User: What surface does this minibinder cover on its target, a PRC-barrel domain-containing protein from Actinoplanes?

Target: MLTQNDIFQLSDATVYDFDGDKIGSVGQVFLDARTGDPEWVTVRTGLFGTKETFVPLQRASVDGDRLTVPVDKATVKDAPRIDADSALTFAEEKELYEYYGSPALAPGATRARLRKHVMTEEQPGSRH

Starting binder: SEERREYAIELANLLNRLKKNKRKAKKGDKAARKIAIEAGKRIIDFLEKGKGLRLILEDASDEEFEEVRKQQLAFTRKIVKELEAM

Here is the predicted structure of the unmutated complex.
């Protein structure tokens, strides 16, 4: 889906939900430390500009400067407030996945998807 | 690859730093202005050397790679020039 190829495009993007409602502009791009692929962005919202809200890139798509995410604007508005000035801790990322209802939050799944990854979804003999 | 991943992380960190400090610089933060200029210059150097971007865009044709590199160089050079003129 989204990969390292998309870093510039993501950095410059405006974020929309699937209904076409504008959520905000991308502030920062957070990569998975094991793969280098984009995992989260922060979205700058409102007139204050100081709030950055983490939004998952799972099943997101980018076209031109438009990033479409599979979460609605209201869900993003109520997301946990996490400091975007440093790397996400394991606890913070777990909190975000629990909030957004990611399948990766099932018991045991977080170990498979964390930056310490026990495994990846890549198959032997693929492009890797 | 590990090298591709490391370059991607480096680029993302530089872009995040540039954007954060450019915003602060526009509000009058002179220390942030200097940090933003430095980050912008490091992005320019990264793009001029080309190796990191070539690996990040390993699946792109040479034509696509050069188009992205030229576009991002022009964009980042403009940002640095604007910051230096503040």
């Amino acid at each position: 889906m989204l990969t390292q190829n998309d870093i510039f495009q993501l950095s410059d993007a405006t974020v929309y939900d699937f209904d076409g409602d504008k959520i905000g502009s991308v502030g920062q791009v957070f990569l998975d430390a094991r793969t280098g692929d984009p995992e989260w962005v922060t979205v700058r919202t409102g007139l204050f500009g100081t709030k950055e809200t983490f939004v998952p890139l799972q099943r997101a798509s980018v076209d031109g400067d438009r990033l479409t995410v599979p979460v609605d604007k209201a869900t993003v508005k109520d997301a946990p407030r996490i400091d975007a000035d440093s790397a996400l801790t394991f606890a913070e990322e777990k909190e975000l996945y629990e909030y957004y209802g990611s399948p990766a939050l099932a018991p045991g799944a977080t170990r498979a998807r964390l930056r310490k990854h026990v495994m990846t979804e890549e198959q032997p003999g693929s492009r890797h | 690859s590990e090298e591709r991943r490391e370059y991607a992380i480096e680029l993302a960190n530089l872009l995040n730093r540039l954007k954060k400090n450019k915003r602060k610089a526009k509000k009058g933060d002179k220390a942030a202005r200097k940090i933003a200029i430095e980050a912008g210059k490091r992005i320019i150097d990264f793009l001029e050397k080309g190796k990191g971007l070539r690996l990040i865009l390993e699946d792109a044709s040479d034509e696509e790679f050069e188009e992205v590199r030229k576009q991002q160089l022009a964009f980042t050079r403009k940002i640095v020039k604007e910051l230096e003129a503040m």

Expert: It covers the target helix bearing Gln4, Asn5, Ile7 and Phe8, the strand around Leu31, and the following loop, mostly using its own first helix. Every structure and outcome here is predicted, and none is measured.

User: Is the R5L/A12M mutant predicted to be the better binder?

Expert: No, predicted worse. Binder Arg5 hydrogen-bonds to the backbone of target Ala33 and Arg34, which leucine's side chain cannot do. Binder Ala12 rests against target Leu31, where methionine may be crowded. The mutant has no reliable pose, so both reasons are inferences.

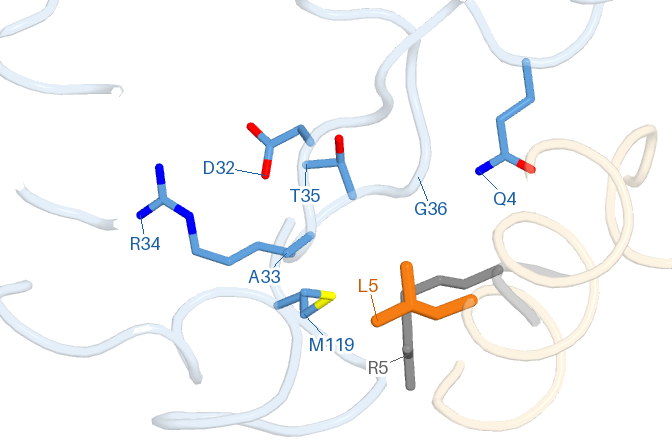
R5L near target Ala33 and Arg34, with the old side chain gray, the new one orange and target residues blue. The close-ups each come from a single predicted structure, whose polar contacts are dashed; the text counts only contacts that most of the models share.

User: Verdict on I9F/K20E?

Expert: Predicted beneficial, so both carry forward. Binder Ile9 only grazes the target, whereas Phe9 lies against its Leu31, Asp32, Ala33 and His117. Binder position 20 switches salt-bridge partners from target Asp85 to Arg44, and the pose shifts. Fuller packing or the new charge pair could be responsible.

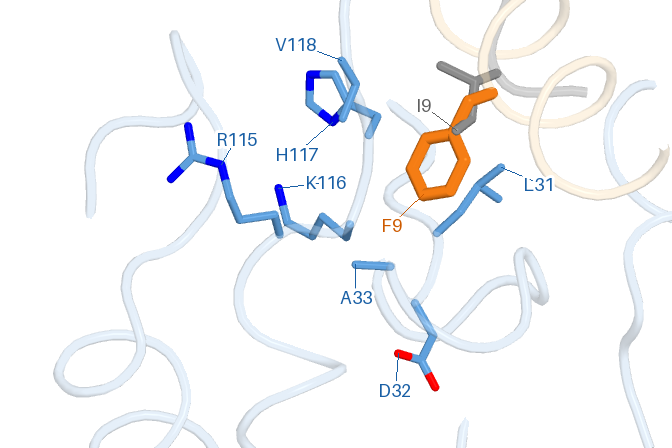
I9F near target Leu31, Asp32, Ala33 and His117.

User: Can I order A8M/E20K without worrying about losing binding?

Expert: No, predicted binding drops sharply, and no dependable pose emerges. Binder Lys20 would replace the salt bridge to target Arg44 with a like charge, while Met8 adds bulk where alanine touches target Gln4. Their effects cannot be separated here.

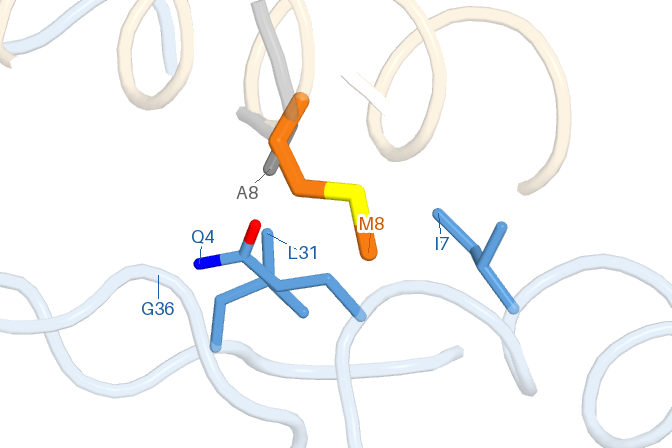
A8M near target Gln4, Ile7 and Leu31.

User: Would F9D/L11Q bind more weakly than the best design so far, or more strongly?

Expert: Much more weakly, by prediction, with its placement uncertain. Binder Phe9 covers target Leu31, and binder Leu11 covers target Ile7 and Phe8. Polar replacements probably suit these greasy surfaces poorly, since burying them costs their contact with water.

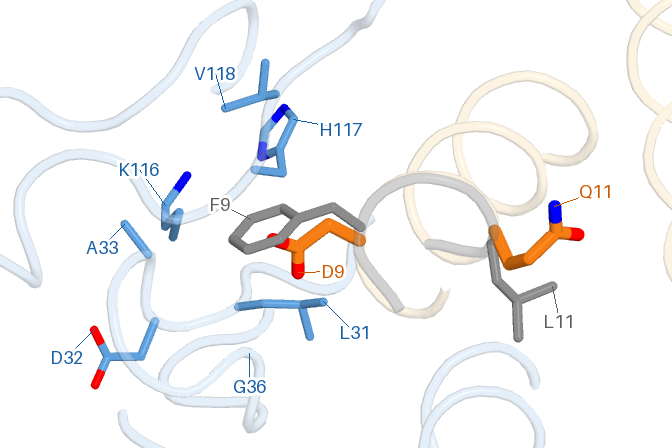
F9D/L11Q laid onto the earlier design's pose, near target Leu31, Asp32 and Ala33.

User: True or false: E10Q/E58Q/K81A would favor binding.

Expert: True, as modelled, and all three are kept. None of the original residues touches the target steadily, and afterward binder Gln10 merely brushes target Glu121. The contacts do not explain this gain.

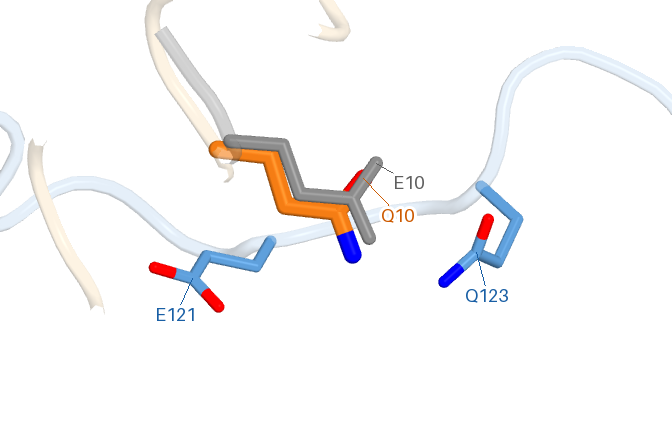
E10Q near target Glu121 and Gln123.

User: Is A8M/F75K predicted to be the better binder?

Expert: Yes, predicted better, and both stay. Binder Met8 reaches beyond target Gln4 to Ile7, Leu31 and Pro38, a nonpolar patch suited to a flexible, greasy side chain. Binder Lys75 forms a salt bridge with target Asp12, which phenylalanine hardly touches. Neither earns sole credit, but Met8 is tolerated here, suggesting that E20K is the problem in A8M/E20K.

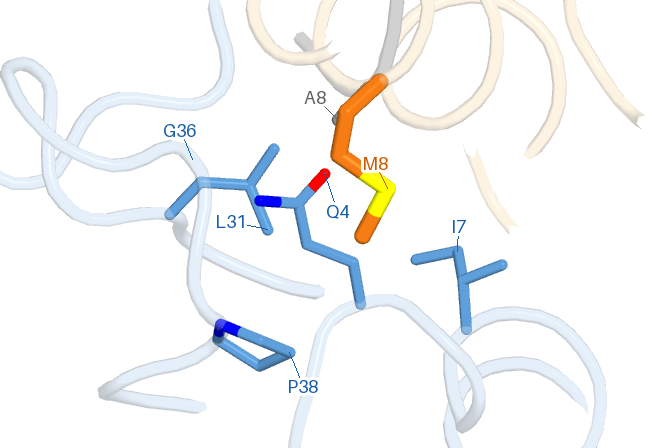
A8M near target Gln4, Ile7, Leu31 and Pro38.

User: Verdict on F9E/L11V/I56W?

Expert: Predicted strongly detrimental, with no trustworthy pose. Glutamate would bring charge to where binder Phe9 covers target Leu31, valine may fall short of target Phe8, and tryptophan may be too large where binder Ile56 meets target Gln4. Any of these could contribute.

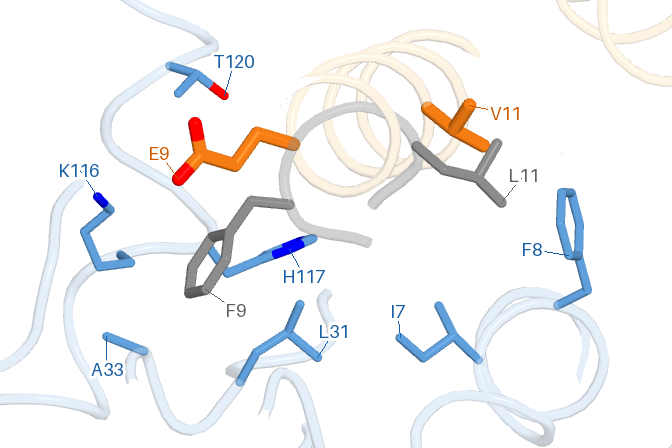
F9E/L11V near target Ile7, Phe8 and Leu31.

User: Can I order R17I/E20I/I56L without risking binding?

Expert: No, binding is expected to fall steeply. Binder Ile20 touches target Gln28 but gives up the salt bridge to Arg44, plausibly the main cost. Binder position 56 trades packing against target Gln4 for a glancing contact with Asn5, and position 17 loses its faint contact with target Thr120.

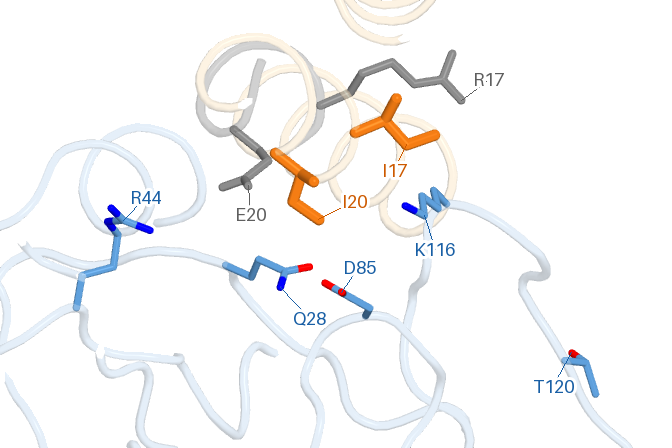
R17I/E20I near target Gln28, Arg44 and Thr120.

User: Would L11G bind more weakly or more strongly?

Expert: More weakly, the prediction says. Binder Leu11 sits against target Phe8, whereas glycine only skims Ile7. The pose shifts and, despite some new contacts, binder Met8 leaves target Gln4 and Leu31. Leucine probably helps seat the helix, which glycine may also loosen.

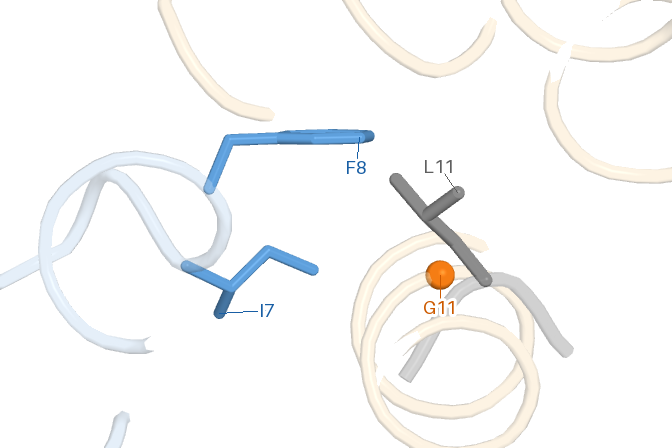
L11G near target Ile7 and Phe8.

User: True or false: F9H/E67K would favor binding.

Expert: False; it is predicted to disfavor binding. Binder His9 keeps contact with target Leu31 and Ala33 but loses Gly36, and its smaller, more polar ring may cover them less well. Binder position 67 makes no lasting contact either way, though its charge reversal could matter indirectly.

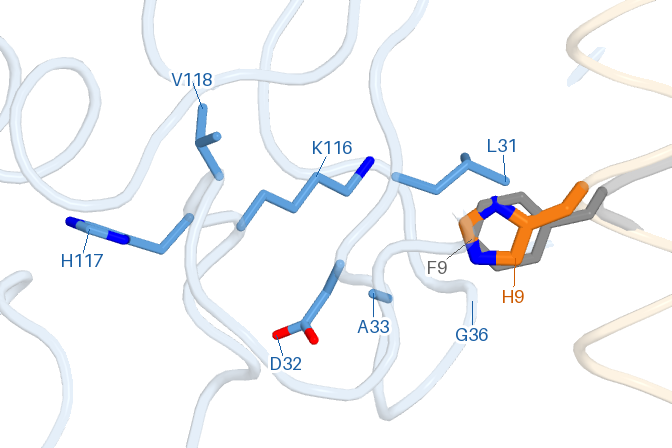
F9H near target Leu31, Ala33 and Gly36.

User: Is K51E/A60L/V68I predicted to be the better binder?

Expert: Yes, predicted better, and all three carry forward. Leu60, in a binder loop, reaches target Asn5, which alanine does not. Binder Ile68 keeps valine's contact with target Phe8, while position 51 stays off the interface. Added packing around the target helix is a plausible cause.

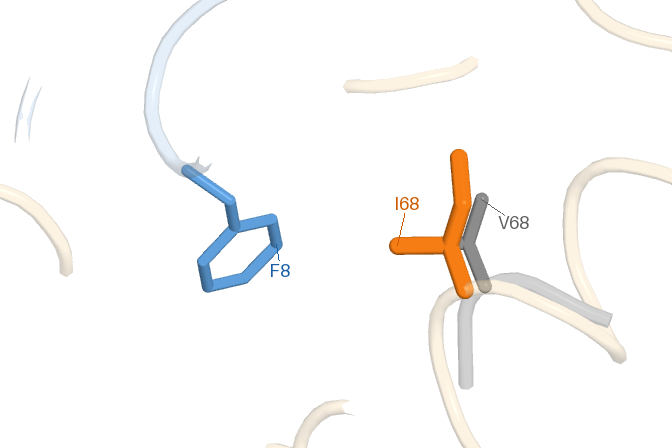
V68I near target Phe8.

User: Verdict on N16R/E20A?

Expert: Highly detrimental, as computed. Binder Arg16 still touches target Gln28 but lacks asparagine's hydrogen bond to the Val29 backbone. Binder Ala20 escapes a like charge, target Glu52, yet forfeits the Arg44 salt bridge. Losing two polar anchors probably outweighs that relief.

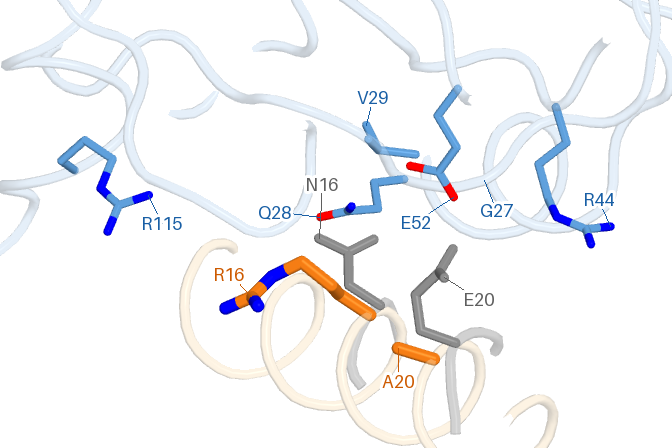
N16R/E20A near target Gln28, Val29, Arg44 and Glu52.

User: Can I order L11I/A12L without losing binding?

Expert: No, a large drop is predicted. Binder Ile11 still meets target Phe8, and binder Leu12 adds target Ile7 and Val29 to alanine's Leu31 contact. However, binder Met8, Phe9 and Leu15 each lose a contact. Bulk at 12 or altered branching at 11 may disturb their fit.

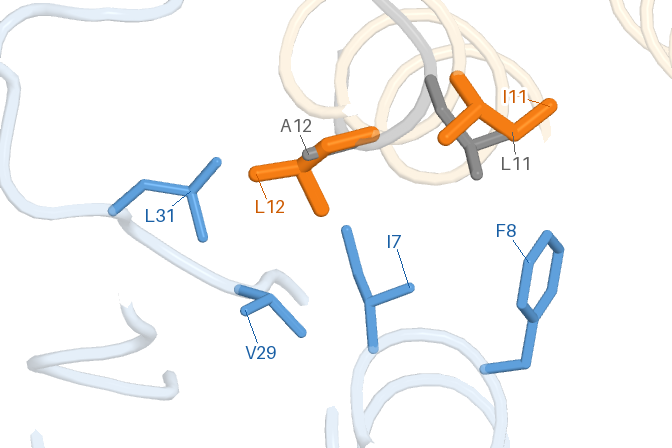
L11I/A12L near target Ile7, Phe8, Val29 and Leu31.

User: Would R4K/Q10P bind more weakly or more strongly?

Expert: Far more weakly, as modelled. Binder Lys4 touches target Gln4 as arginine does, and position 10 has no steady contact before or after. Proline, lacking a backbone NH, may distort the first helix. That would fit binder Arg5 losing its hydrogen bond to target Ala33, although neither substitution is tested alone.

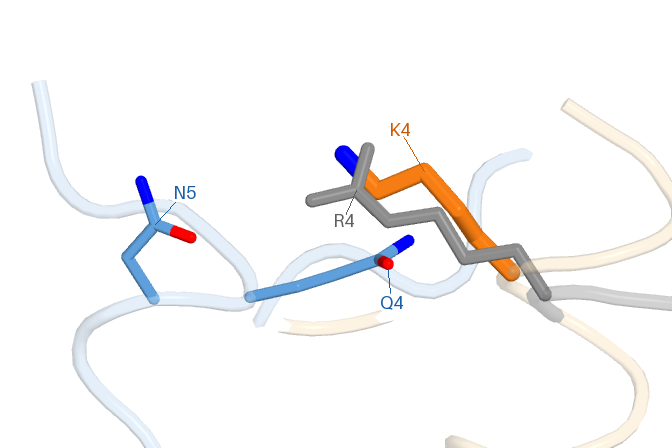
R4K near target Gln4 and Asn5.

User: True or false: relative to the best design so far, L57M would favor binding.

Expert: True, by prediction, so it is kept. Binder Leu57, in a loop, contacts target Asn5, and methionine touches both Asn5 and Phe8. Its longer, unbranched chain probably supplies the reach, and sulfur often sits well against aromatic rings.

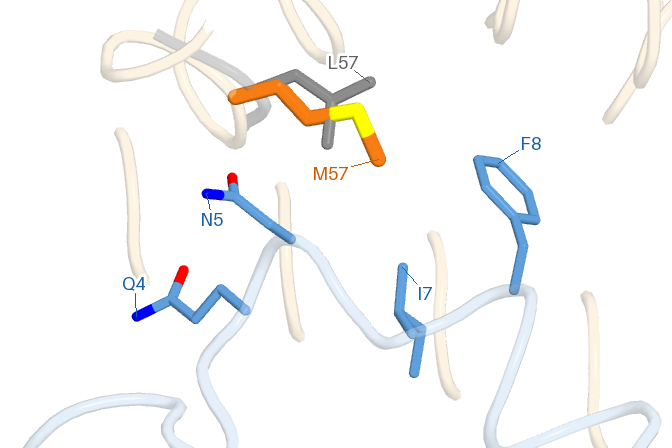
L57M near target Asn5 and Phe8.

User: Is L53R predicted to be the better binder?

Expert: No, predicted much worse. Leu53, in the binder's third helix, lies against target Phe8, while arginine finds no stable target contact. Binder Met8 and Ile56 also lose packing. A charged side chain probably breaks up the nonpolar shell around that ring.

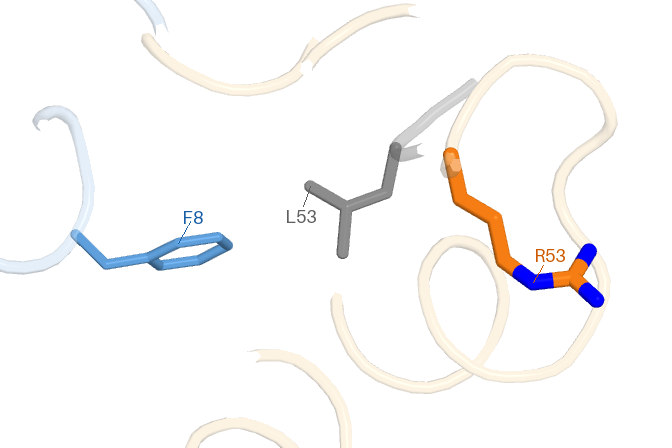
L53R near target Phe8.

User: Which design is best overall?

Expert: The one carrying A8M/I9F/E10Q/K20E/K51E/L57M/E58Q/A60L/V68I/F75K/K81A. It is predicted to bind far better than the starting design, with a confidently modelled interface.

Final binder: SEERREYMFQLANLLNRLKENKRKAKKGDKAARKIAIEAGKRIIDFLEKGEGLRLIMQDLSDEEFEEIRKQQLAKTRKIVAELEAM

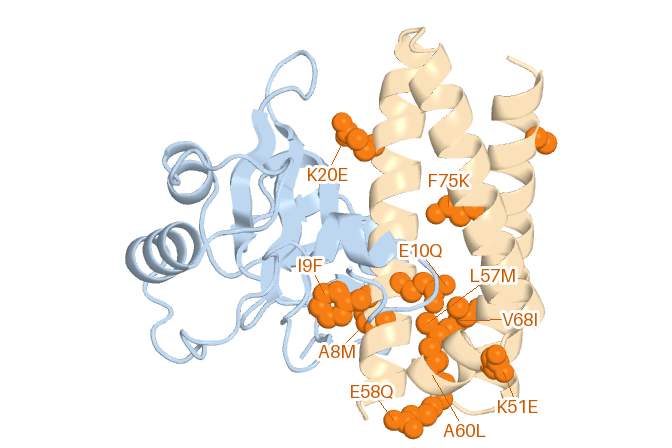
The whole final complex, with the target pale blue, the binder pale orange and side chains that differ from the start as orange spheres.

User: What does this target want from a binder?

Expert: The predictions favor nonpolar cover for two patches. Target Phe8 is enclosed by binder Leu11, Leu15, Leu53, Met57 and Ile68, with Leu60 nearby on target Asn5. Target Leu31 takes a flexible methionine at binder position 8, a nonpolar ring at 9 and, apparently, a small residue at 12.

Around these, the favored designs keep binder Arg5, Asn16 and Lys19 hydrogen-bonded to the target backbone, an acid at 20 facing target Arg44, and a base at 75 facing target Asp12.

The predictions disfavor glycine at binder position 11 and arginine at 53. With less certainty, since these come in combinations, they also argue against polar residues at 9, other replacements for Leu11, bulk at 12, removal of Glu20, and proline within the first helix.